# Fitting a nanobody to the OCT domain of Obg

The target is the OCT domain of the GTPase Obg from Listeria welshimeri serovar 6b. The site spans helices, strands and loops, mixing hydrophobic and acidic side chains.

Target sequence: KYIAEEPDFEITREPDGTFVLSGTKIERLFTMTNFERDASISRFARQLRAMGVDEALRKRGAKDGDIVRLLDYEFEFMD

Starting nanobody: EVQLVESGGGVVQPGGSLRLSCAASGFTSRFIGMYWYRQAAGIERELIASIDIFGSTNYVDSVKGRFTISRDNSENTMYLQMNSLRAEDTGLYYCATRRLTMRGSYLVWGQGTLVTVSS

Modelled complex:
């Protein structure tokens, strides 16, 4: 039997150009983030970068100002 | 782009009331957090009230019991009800909201609305 390694995140693209992030690990990190604290938000952003999310988005053509969605929330791509 | 426009400022006597509004545009999803700041002459802009994504509110001691922050879930509008106004409440009032990015966040600011409390 082949056991495939589960990816840390997946990126899909909606017809309007929005990039959609998904995946159990990245969604859990998001739900545990305290968005009322700058330090917590910055830590979440660093975790995404360490997982390669920024680079993956850039490779798919993301530019400053493009919209990235995770669950029901929008992020602005900023390189 | 996200834009915020405040309204409702004006001149009022001590003990009076004003209701400030902050209308947001350019958002396609839920706000993360909404804030009211004020700036009196000669001092730094200070946070006075906040409402988070769950509707939980926080206030600085100088306005507790007199000011109420609220938002209209259907209209992307935030309000600041100011009661029992005092001369020291005079200043520019700014609304702000948090815009998330892949590097963290930044605040988007309105232009400010002037509140003058004087007899």
């Amino acid at each position: 039997k082949y056991i495939a390694e589960e990816p840390d995140f997946e990126i899909t693209r909606e017809p309007d150009g929005t990039f959609v992030l998904s995946g159990t690990k990245i969604e859990r990190l998001f739900t545990m983030t305290n968005f009322e604290r700058d330090a917590s938000i910055s830590r979440f952003a660093r975790q995404l970068r360490a997982m390669g999310v920024d680079e993956a988005l850039r490779k798919r053509g993301a530019k400053d100002g493009d919209i990235v969605r995770l669950l029901d929330y929008e992020f602005e791509f900023m390189d | 782009e996200v834009q915020l426009v405040e309204s409702g400022g004006g001149v009022v006597q001590p003990g009076g009331s004003l209701r400030l509004s902050c209308a947001a545009s350019g958002f396609t999803s839920r706000f993360i957090g909404m804030y009211w700041y004020r700036q009196a002459a000669g001092i730094e802009r200070e946070l006075i009230a906040s409402i988070d994504i769950f509707g939980s509110t926080n206030y600085v001691d100088s306005v507790k019991g007199r000011f109420t922050i609220s938002r209209d879930n259907s209209e992307n509008t935030m309000y600041l009800q100011m009661n029992s106004l005092r001369a020291e409440d005079t200043g520019l009032y700014y609304c702000a909201t948090r815009r998330l990015t892949m590097r963290g966040s930044y605040l988007v600011w309105g232009q400010g609305t002037l509140v003058t409390v004087s007899s």

Every structure and outcome here comes from computation, and none has been measured. Numbering is sequential along each chain rather than following an antibody scheme. Each round is compared with the parent, the best design so far.

## The binding loops and the acidic rim

Round 1. Binder T28 hydrogen-bonds to target E74, while binder R98 salt-bridges to target D38 and touches F35 and I41. Does T28→W + R98→K do anything to binding?

Prediction: Not really, and the parent stays. Tryptophan gives up the hydrogen bond and only grazes target D16. Lysine preserves arginine's contacts, suggesting either positive side chain can serve.

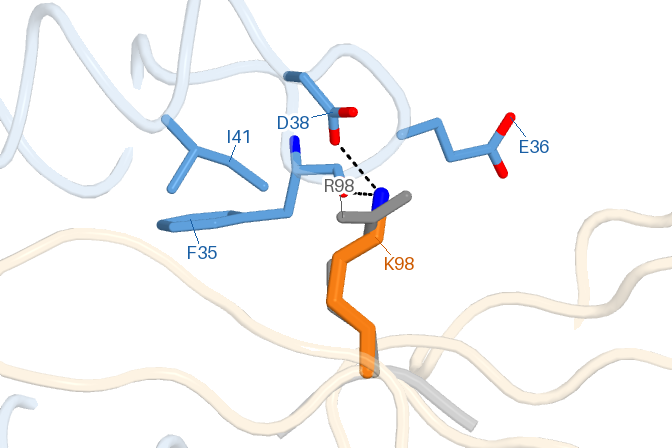
R98→K beside target F35, E36, D38 and I41, with the old side chain gray, the new orange and the target blue. These views use one predicted model apiece and draw its polar contacts as dashes; the text counts only contacts that most of the models share.

Round 2. Binder I32 rests against target F35 and Y73, and binder I53 against Y73; the binder's F31 and N58 make no lasting contact. Does F31→P + I32→V + I53→R + N58→K weaken or strengthen the grip?

Prediction: It strengthens it, and this becomes the parent. V32 keeps its aromatic neighbors, while R53 retains Y73 and adds a salt bridge to target D72. That pairing plausibly helps, though no substitution is isolated.

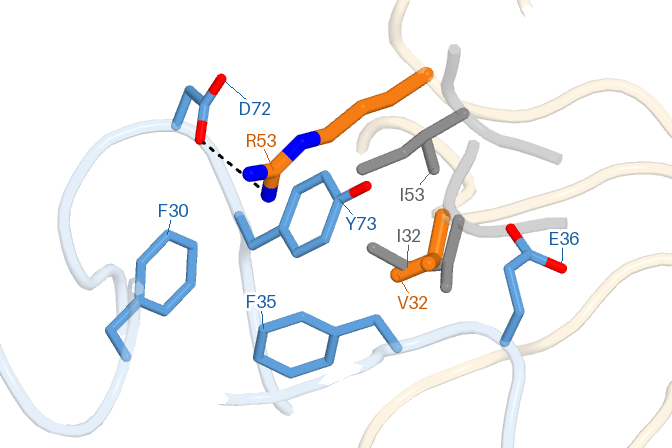
I32→V + I53→R near target F35, D72 and Y73.

## CDR3 and the hydrophobic patch

Round 3. Binder L100 nestles among target F35, I41, Y73 and F75, its backbone hydrogen-bonded to that of E76. Would L100→N be a gain or a loss?

Prediction: A large loss, with no reliable bound arrangement. Asparagine is similar in size but polar, probably a poor match for these oily surroundings.

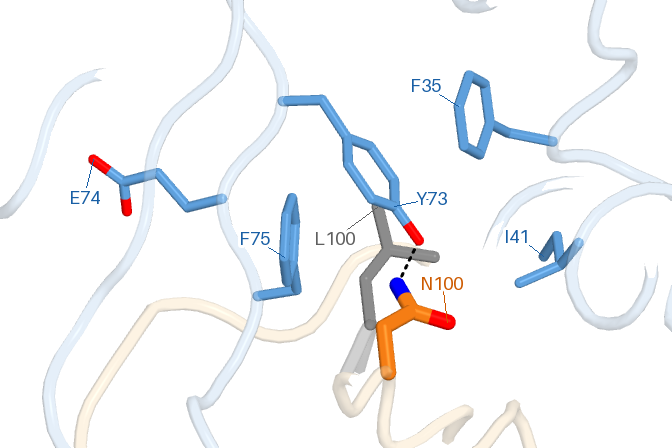
L100→N among target F35, I41, Y73 and F75.

Round 4. Binder S105 hydrogen-bonds to target D38 and touches I41; binder Y106 hydrogen-bonds to target E76. Should we expect S105→G + Y106→R to bind less well than the parent?

Prediction: No, binding is comparable, and the parent stays. G105 merely brushes target I41, and R106 target M78, so the old hydrogen bonds look dispensable.

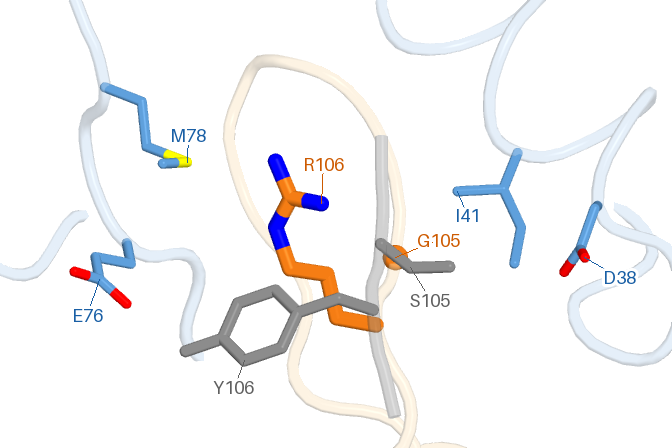
S105→G + Y106→R with target D38, I41, E76 and M78.

Round 5. Binder R30, in CDR1, grazes target E74. Binder M102 lies against target L48, V68, F75 and F77 and pairs backbones with E76. Is R30→Y + M102→Y the better binder?

Prediction: No, it is far worse, with no convincing placement. A rigid ring may not fit where flexible methionine does, although the change at 30 could contribute.

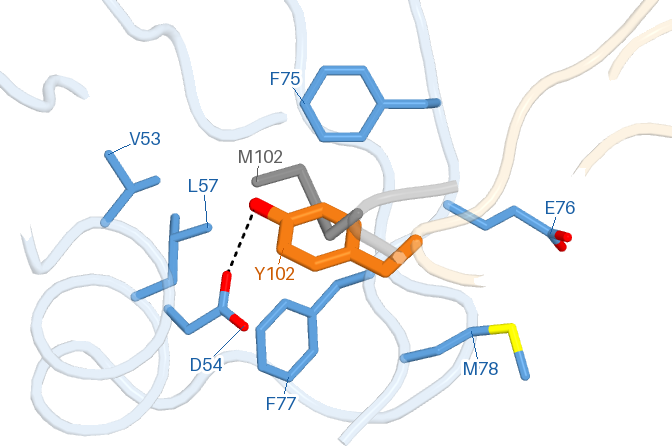
M102→Y near target V53, L57, F75 and F77.

Round 6. Binder Y106 offers its hydroxyl to target E76. Would Y106→R alone disrupt binding?

Prediction: No, binding looks undisturbed, and the parent is retained. Arginine forms a salt bridge with E76, apparently an even trade for the hydrogen bond.

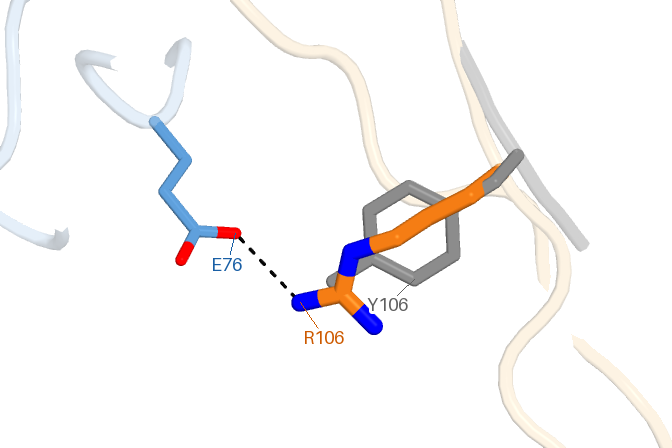
Y106→R beside target E76.

Round 7. Binder S105 meets target D38 and I41. Does S105→G alone affect binding at all?

Prediction: Not really, so it is not adopted. Glycine loses the D38 hydrogen bond and scarcely reaches I41. That bond may be worth little more than one to water.

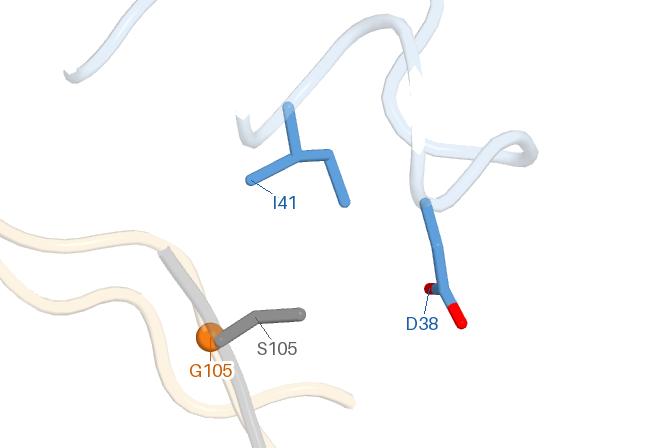
S105→G beside target D38 and I41.

Round 8. At that same spot against target D38 and I41, does S105→L loosen or tighten the grip?

Prediction: It loosens it greatly, leaving no dependable pose. Since glycine is tolerated, leucine's bulk is a likelier cause than the missing hydroxyl.

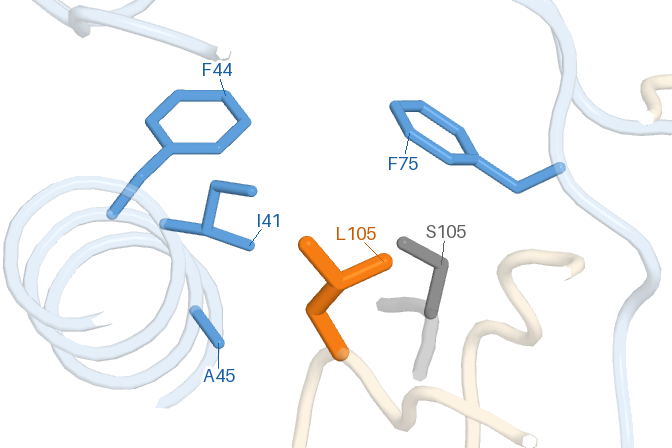
S105→L near target I41, F44, A45 and F75, with the old binder overlaid on the new pose.

Round 9. Binder R53, in CDR2, engages target D72 and Y73, while binder M102 occupies the hydrophobic patch. Would R53→I + M102→R be a gain or a loss?

Prediction: A large loss, and the binder cannot be placed with confidence. Burying a charge at 102 is the likelier problem, since the starting design docks with I53, but removing R53 may add to the cost.

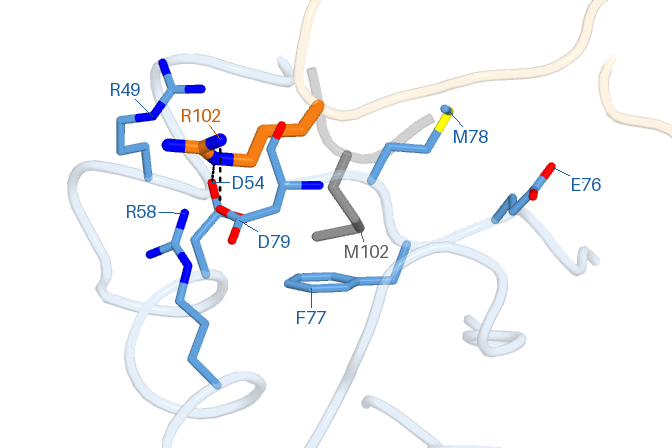
M102→R near target R49, D54, R58 and F77.

## Around CDR1 and the target strand

Round 10. Binder M34 has no persistent target contact, and binder S105 sits against target D38 and I41. Should we expect weaker binding from M34→A + S105→G?

Prediction: No, binding improves, making this the parent. A34 also stays clear of the target, and G105 skims D38 and I41. Binder R30 now holds target E74 more closely, and binder F54 meets target Y73. Because S105→G alone is neutral, M34→A appears to matter, by itself or with glycine, perhaps by letting the loops settle differently.

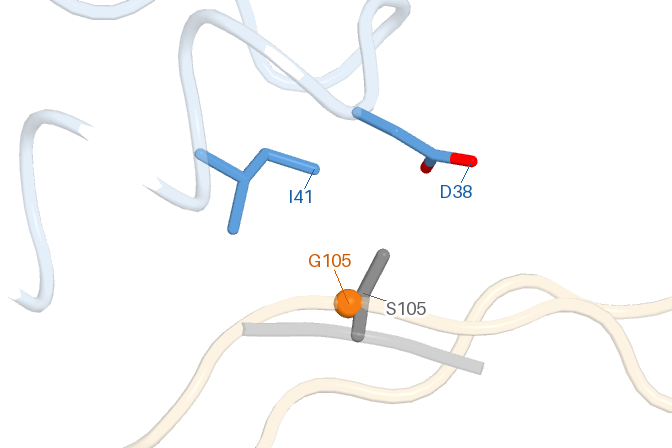
S105→G with target D38 and I41.

Round 11. Binder R30 and R98 form salt bridges with target E74 and D38, respectively. Binder V32 and R53 lean on target Y73, with R53 also bonding to D72's backbone. Is R30→N + V32→P + R53→I + R98→L the better binder?

Prediction: No, it is far worse. N30 makes backbone bonds to target D72 and E74, while P32, I53 and L98 find nonpolar contacts among target F30, F35, I41 and Y73. These seemingly cannot repay removing arginines from an acidic site, though the individual effects are unresolved.

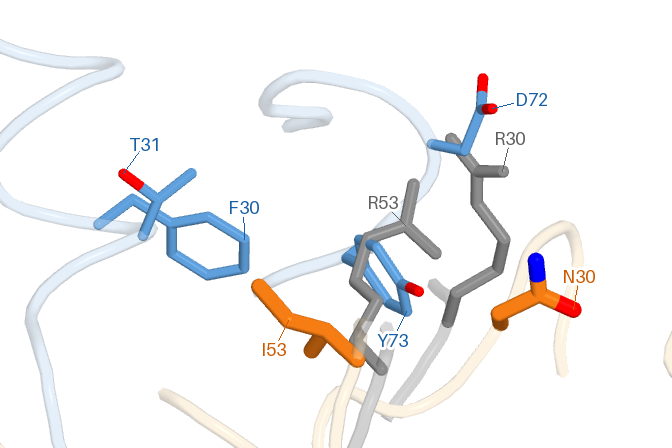
R53→I + R30→N near target F30, T31, D72 and Y73, with the old binder overlaid on the new pose.

Round 12. Binder V32 touches target Y73. Would V32→Y disrupt binding?

Prediction: Yes, severely. Tyrosine contacts Y73 and E74, bonding to the latter's backbone, but binder R30 loses contacts with E74 and binder R53 leaves Y73. The larger ring probably displaces its neighbors.

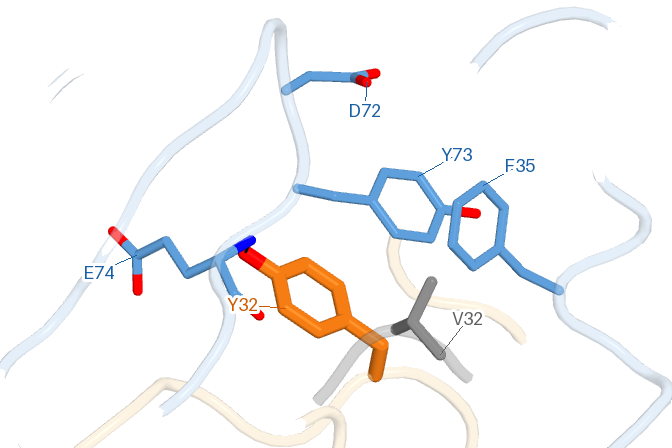
V32→Y among target F35, D72, Y73 and E74.

Round 13. Binder R30 holds target E74 through packing, a backbone hydrogen bond and a salt bridge. Does R30→K make any difference?

Prediction: Yes, it weakens binding. Lysine keeps the packing and backbone bond but loses the salt bridge, suggesting that arginine's reach and forked tip matter beyond its charge.

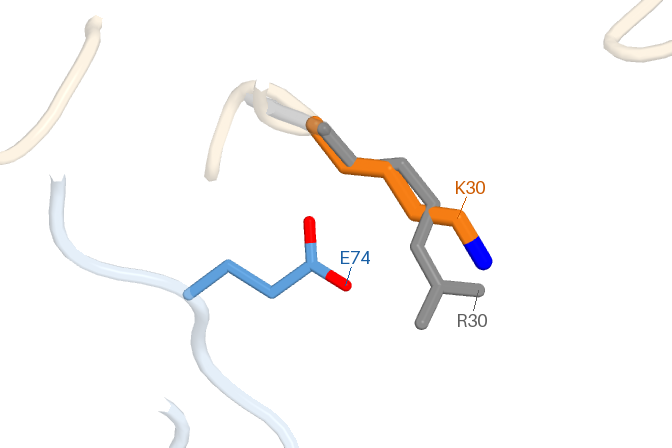
R30→K beside target E74.

## The CDR3 flanks and CDR2

Round 14. Binder T28 lightly touches target G65, I67 and E74, and binder R98 pairs with target D38. Binder T101 and R103 both contact target M78, with R103 close to the target's like-charged R49. Would T28→M + R98→L + T101→F + R103→I be a gain or a loss?

Prediction: A large loss, with no trustworthy pose. Removing the D38 salt bridge is one possible cause, shared with round 11, but neither round isolates it.

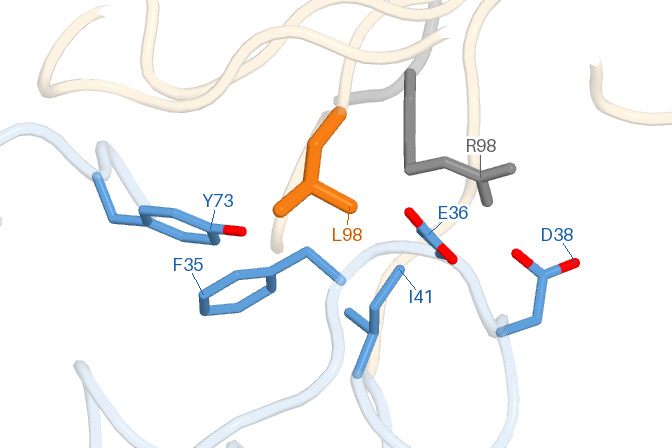
R98→L near target F35, E36, D38 and I41.

Round 15. Binder T101 lies against target E76 and M78. Should we expect T101→K to bind less well?

Prediction: Yes, far less well, and no clear docking emerges. Despite the nearby acid, a long lysine may suit this spot poorly; β-branched threonine could help its neighbors pair with E76's backbone.

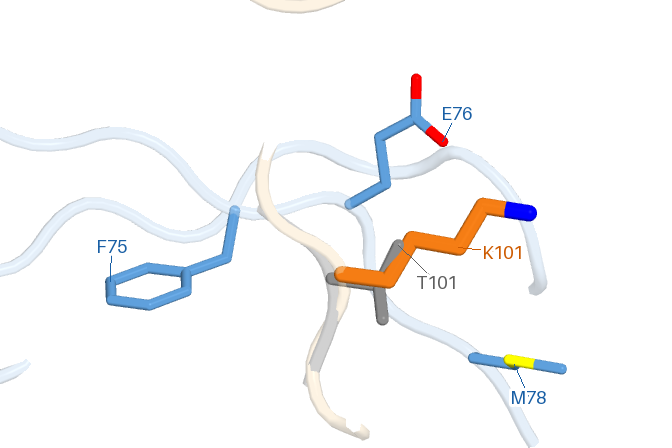
T101→K beside target F75, E76 and M78.

Round 16. Binder F54 rests on target D72 and Y73. Is F54→L the better binder?

Prediction: Yes, slightly, and it is kept. Leucine makes no consistent target contact, so the contacts do not explain the gain.

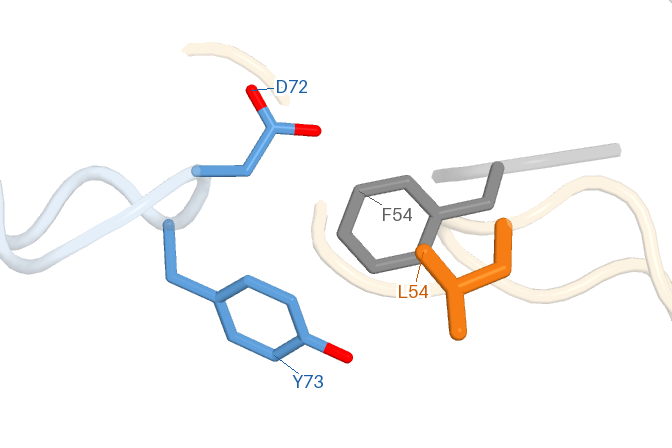
F54→L beside target D72 and Y73.

## The whole interface

The best design carries F31→P + I32→V + M34→A + I53→R + F54→L + N58→K + S105→G. It is predicted to bind far better than the start, with moderate confidence in the modelled interface.

Final sequence: EVQLVESGGGVVQPGGSLRLSCAASGFTSRPVGAYWYRQAAGIERELIASIDRLGSTKYVDSVKGRFTISRDNSENTMYLQMNSLRAEDTGLYYCATRRLTMRGGYLVWGQGTLVTVSS

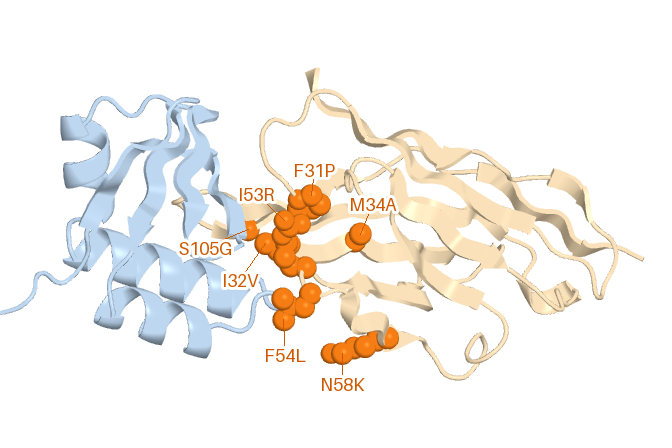
The final complex, with the target pale blue, the binder pale orange and side chains that differ from the start as orange spheres.

The predictions favor a hydrophobic CDR3 core: leucine at 100 and methionine at 102 against the patch around target F75, their backbones paired with E76 and threonine between them. Around it, they favor positive side chains facing acids: binder R30 at target E74 and D72, binder R53 at D72, and arginine or lysine at 98 facing target D38.

They also favor modest size nearby, with valine or isoleucine at binder position 32, glycine or serine at 105, and alanine at 34 alongside G105. They argue against bulk at 32 or 105, asparagine at 100 and lysine at 30 or 101. Less certainly, since those substitutions come in groups, they disfavor tyrosine or arginine at 102 and trading the rim's arginines for uncharged residues.